The target is a CHAP domain-containing protein from Novosphingobium.

Target sequence: MKFVPALALAAVALFTQPAMARPLQCAPYAREHSAIDLHGNAATWWGQAEGTYARGKTPMTGSVLVFKATGAMPVGHVAVVSKIVDERHVVLNHANWSRPGMIEKSAMAEDVSANGDWSSVRVWYAPTQSLGLRTSPTFGFIYAPGAAAADQKPGLPSDTFQAAFAQLPSQG

Starting nanobody, numbered sequentially along its chain: EVQLVESGGGLVQAGGSLRLSCAASGSISSFYAMGWYRQAPGKQRVVVASISSGGSTEYSNSVKGRFTISRDNAKNTVYLQMNSLKPEDTAVYYCWLSLTAILAYWGQGTQVTVSS

Every complex here is modeled, so both structures and binding outcomes are predictions, not measurements.

## Mutant 1: CDR3 polarity

Problem: What do L to R at position 99 and A to N at position 104 do to the nanobody?

Solution: The mutant scores level with the baseline, which stays. Binder R99 packs against target P100, which leucine only grazed, and gains a backbone hydrogen bond to target N96. Binder N104 keeps alanine's contact with target P74 and bonds to the target's A72 backbone. However, binder Y37 and E58 lose hydrogen bonds, perhaps canceling the gains.

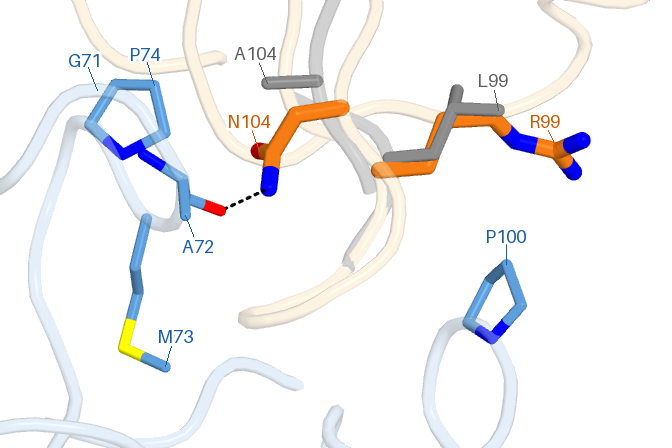
L to R at 99 and A to N at 104 near target A72, P74 and P100, with old side chains gray, new ones orange and target residues blue. The close-ups each come from a single predicted structure, whose polar contacts are dashed; the description keeps to bonds found in a majority of the models.

## Mutant 2: Branching in CDR3

Problem: How does S to I at position 98 fare?

Solution: It scores far below the baseline. The serine only brushes target P74, and the mutant yields no reliable complex. A branched, hydrophobic side chain may not fit here.

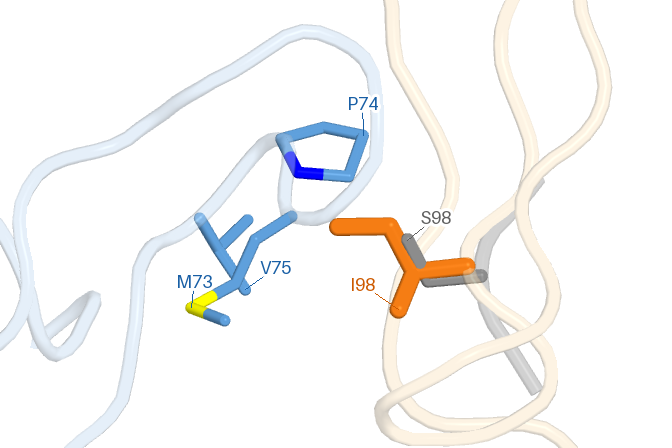
S to I at 98, overlaid on the earlier pose, near target M73, P74 and V75.

## Mutant 3: Leucines

Problem: What about Y to L at position 32 with A to L at position 101?

Solution: The pair scores far below the baseline, with no dependable pose. Binder Y32 had rested on target Q25, C26 and V75, while binder A101 sat against target H77 and W97. Losing the ring or crowding the alanine's site could be responsible.

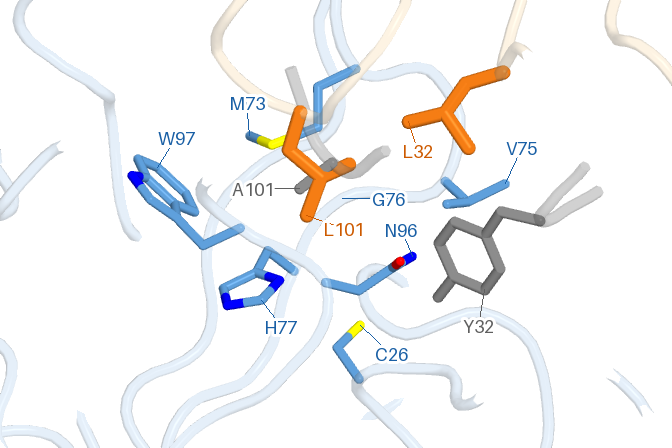
Y to L at 32 and A to L at 101 near target C26, V75, H77 and W97.

## Mutant 4: CDR1 and CDR2

Problem: What happens with A to Y at position 33 and S to T at position 53?

Solution: This mutant scores above the baseline and replaces it. Binder Y33 covers target Q25 and V75, where alanine hardly reached V75. Binder T53 drops serine's hydrogen bond to target Q25, and as the pose shifts, binder Y32 loses its packing. The new ring may compensate, though neither mutation is tested alone.

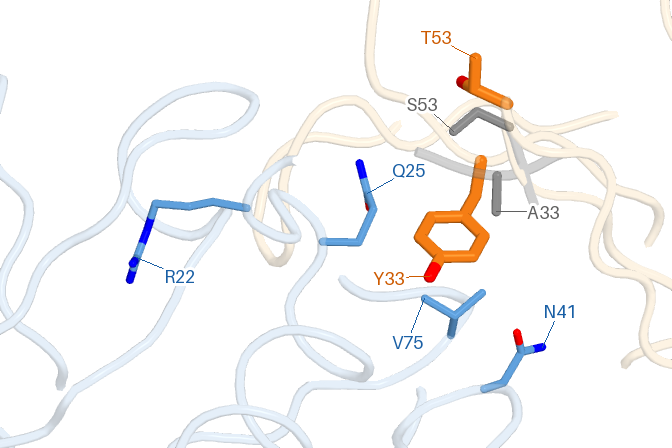
A to Y at 33 and S to T at 53 near target Q25, N41 and V75.

## Mutant 5: CDR3 hydrophobics

Problem: How do W to I at position 96 and I to L at position 102 compare?

Solution: Together they score far below the baseline. Binder W96 spanned target P74 and V75, but isoleucine reaches only P74. Binder L102 still meets target W97 and Y125, yet lacks its predecessor's backbone hydrogen bond to target R134. The pose also moves, so the smaller side chain at 96 is only one suspect.

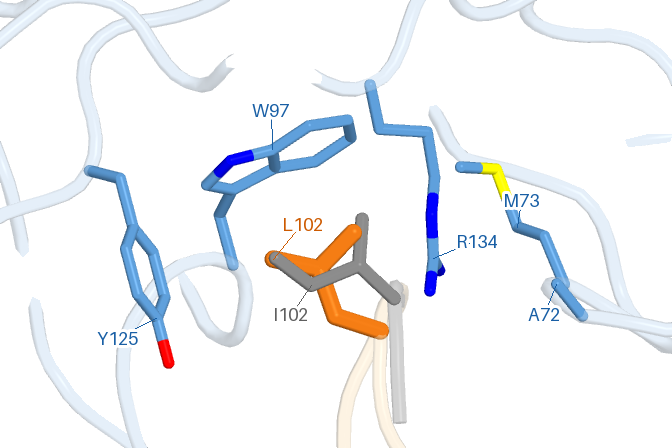
I to L at 102 near target W97, Y125 and R134.

## Mutant 6: A CDR1 phenylalanine

Problem: What follows from F to I at position 31?

Solution: The mutant scores above the baseline and is carried forward. Phenylalanine leaned on target L24, whereas isoleucine makes no consistent contact. The benefit looks indirect: neighboring binder Y32 now packs on target Q25 and N96 and hydrogen bonds to the target's C26 backbone. Removing one ring may let the next settle.

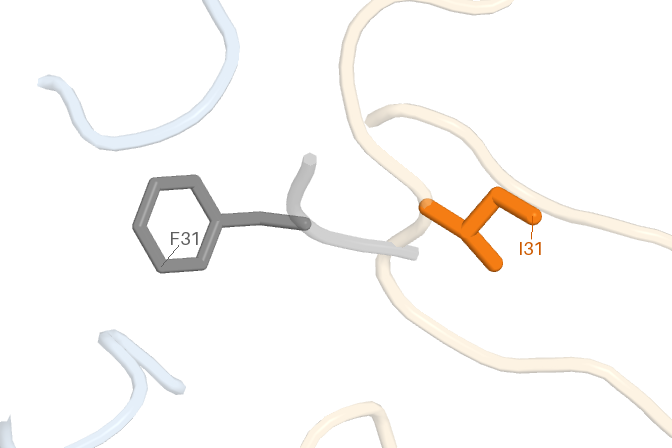
F to I at 31, with the old binder overlaid on the new pose and no target residue close enough to draw.

## Mutant 7: Leucine and methionine

Problem: Where do W to L at position 96 and T to M at position 100 leave the design?

Solution: It scores far below the baseline, and no credible pose emerges. The mutations remove the tryptophan on target P74 and V75 and the threonine on target R99 and P100. Leucine may cover too little surface, but the methionine could also be at fault.

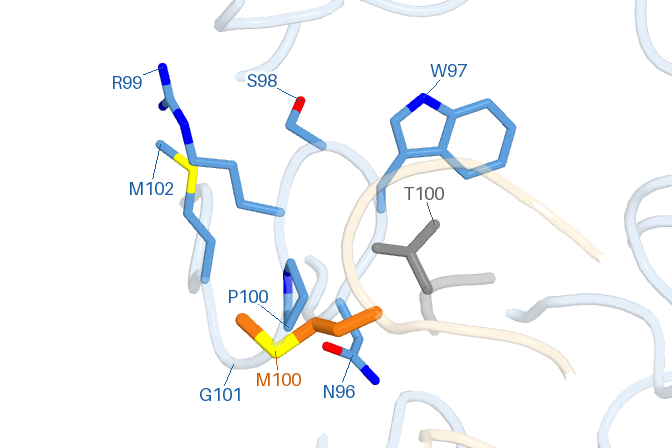
T to M at 100, overlaid on the earlier pose, near target W97, R99 and P100.

## Mutant 8: A methyl group

Problem: Does S to T at position 52 matter?

Solution: It scores about even with the baseline and is not kept. Serine's hydrogen bond to target Q25 becomes a packing contact, and binder E58 adds a bond to target N41. Either small hydroxyl residue seems acceptable.

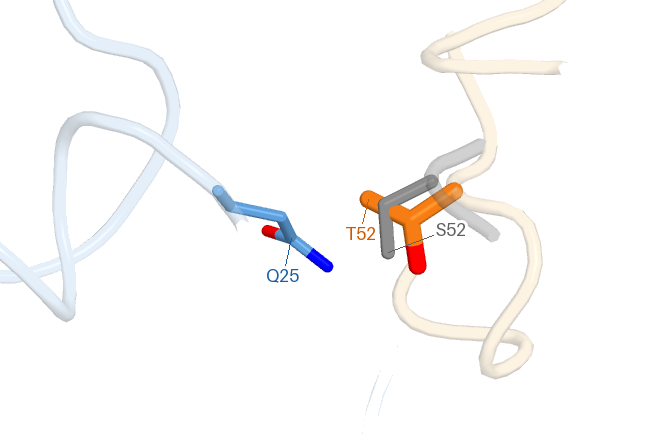
S to T at 52 beside target Q25.

## Mutant 9: Charge in CDR2

Problem: What is the effect of T to E at position 53 plus G to E at position 54?

Solution: The mutant scores far below the baseline. Binder E53 touches target P23 as threonine did, while binder E54 loses glycine's faint contact with target P23 and Q25. These small differences explain little. Adjacent negative charges, or the loss of glycine's flexibility, might disturb the loop.

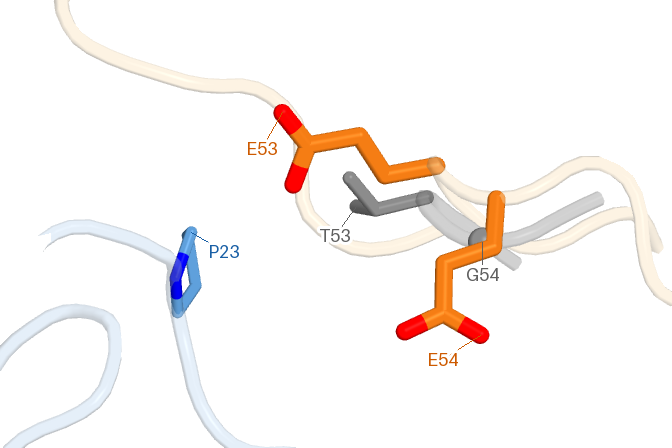
T to E at 53 and G to E at 54 near target P23.

## Mutant 10: Charge in CDR1

Problem: How does Y to R at position 32 perform?

Solution: Arginine scores below the baseline. It finds no stable partner, giving up tyrosine's packing on target Q25 and N96 and its bond to the target's C26 backbone. Nearby binder residues gain contacts, but a flexible, charged chain apparently cannot replace the ring.

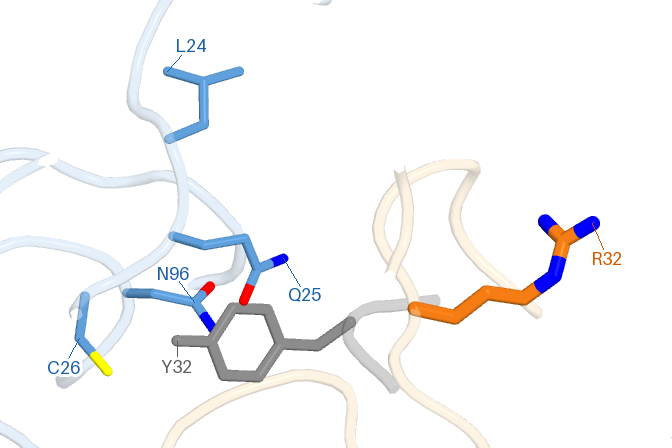
Y to R at 32 near target Q25, C26 and N96.

## Mutant 11: CDR3 leucines

Problem: What comes of L to I at position 99 and L to H at position 103?

Solution: The pair scores above the baseline and becomes the new one. Binder I99, like leucine, just skims target P100. Binder H103 turns a marginal contact with target A72 into a hydrogen bond between backbones, and binder S30 now reaches target P100. Since that bond uses no side chain, the mutations may act through loop shape.

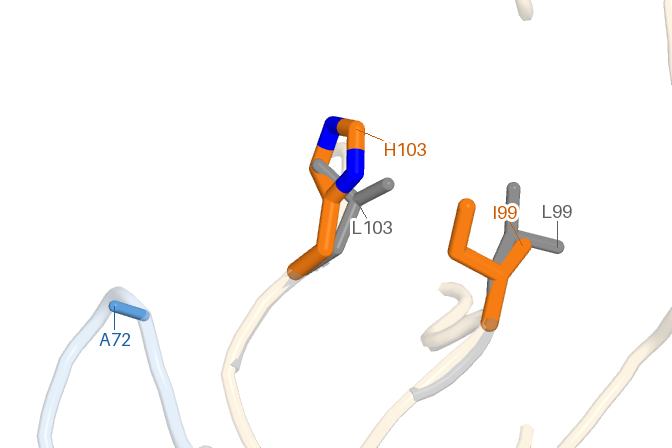
L to I at 99 and L to H at 103 near target A72.

## Mutant 12: Phenylalanine and glutamine

Problem: What do Y to F at position 33 and T to Q at position 100 bring?

Solution: They score far below the baseline. Binder Q100 keeps threonine's packing, adds target N96, and bonds to the backbone of target W97 and S98. But the ring at binder 33 trades target V75 for Q25, and binder Y32 loses its hold on target Q25 and C26. Disruption of CDR1 may outweigh the additions.

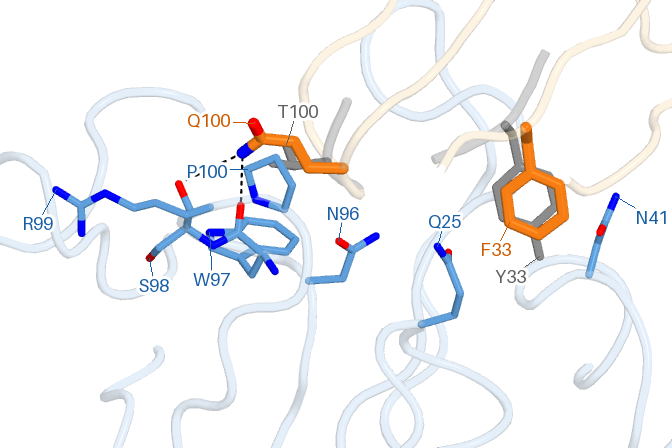
Y to F at 33 and T to Q at 100 near target Q25, W97, S98 and P100.

## Mutant 13: Size at 101

Problem: How does A to V at position 101 turn out?

Solution: Valine scores below the baseline. It retains alanine's packing on target H77 and W97 and its backbone bond with target N96, and also presses on target C26, M73 and N96. Binder I102 loses target M73, suggesting that the added contacts reflect crowding.

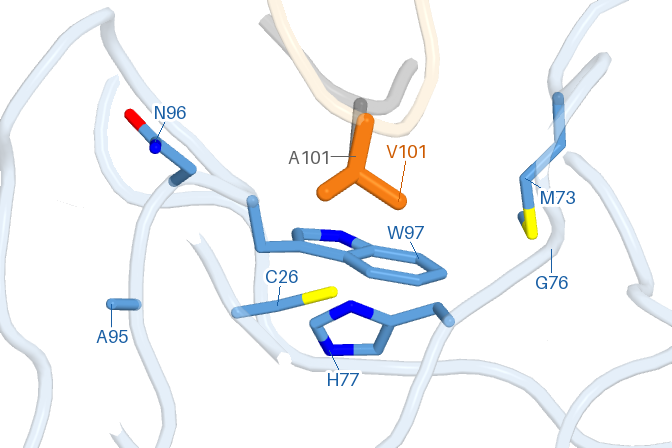
A to V at 101 among target C26, M73, H77, N96 and W97.

## Mutant 14: Polarity at 101

Problem: And A to N at position 101?

Solution: This one scores far below the baseline. Asparagine adds hydrogen bonds to target N96 and the target's G76 backbone, but swaps packing on target W97 for C26. Binder Y32 also loses its bond to target C26. Space again seems limited, and burying an amide may add a further cost.

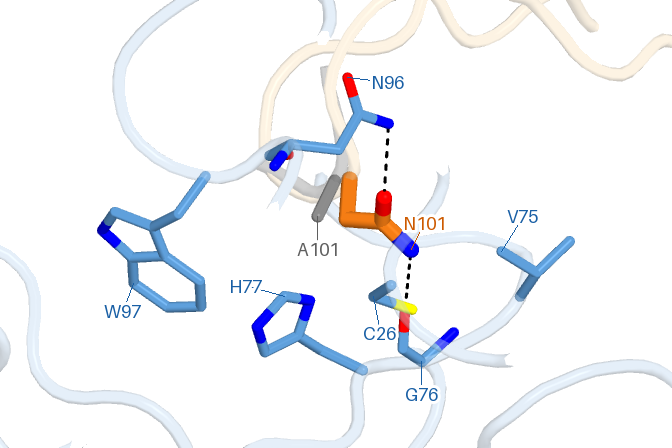
A to N at 101 among target C26, G76, H77 and N96.

## Mutant 15: Asparagine and aspartate

Problem: What results from Y to N at position 32 and S to D at position 50?

Solution: The mutant scores far below the baseline and has no trustworthy pose. It removes both the ring against target Q25 and N96 and the serine that bonds to target N41. Either change could account for the drop.

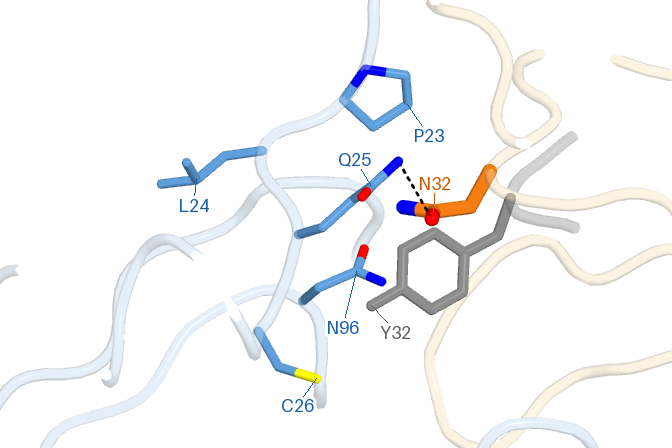
Y to N at 32 near target Q25, C26 and N96.

## What the target wants

The best design is mutant 11, which scores far above the start and has a confidently predicted interface. It carries F to I at 31, A to Y at 33, S to T at 53, L to I at 99 and L to H at 103.

Final sequence: EVQLVESGGGLVQAGGSLRLSCAASGSISSIYYMGWYRQAPGKQRVVVASISTGGSTEYSNSVKGRFTISRDNAKNTVYLQMNSLKPEDTAVYYCWLSITAIHAYWGQGTQVTVSS

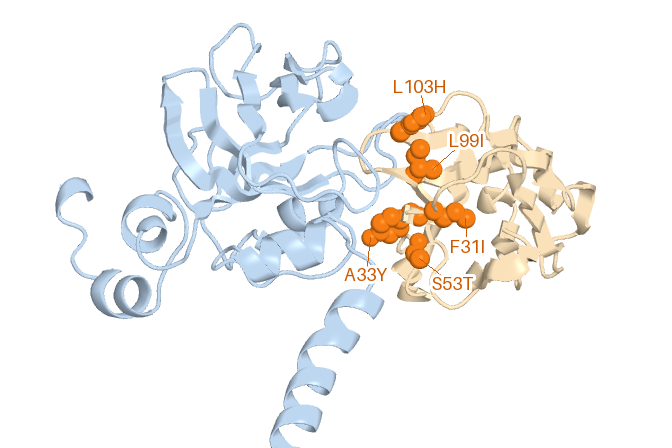
The final complex, with the target pale blue, the binder pale orange and mutated side chains as orange spheres.

The predictions favor aromatic residues along the target's loops: binder Y32 on target Q25, C26 and N96, binder Y33 on target V75, and binder W96 on target P74 and V75. Framework Y37 and W106 also flank target P74, though neither is mutated here. At binder 31, isoleucine is preferred to phenylalanine.

In CDR3, the favored design keeps a small S98, a compact T100 against target R99 and P100, and alanine at 101 against target H77 and W97. Hydrophobic binder I102 meets target M73, W97 and Y125, while the loop's backbone bonds to target A72, N96 and R134. In CDR2, small hydroxyl residues at 50 and 52 reach target N41 and Q25, and binder E58 contacts target G40 and N41.

The predictions argue against enlarging binder 98 or 101, replacing Y32, or placing glutamates at both 53 and 54. Shrinking W96 also looks risky, although it is only tried alongside other mutations. Extra contacts alone do not ensure better predicted binding, especially when neighboring residues lose theirs.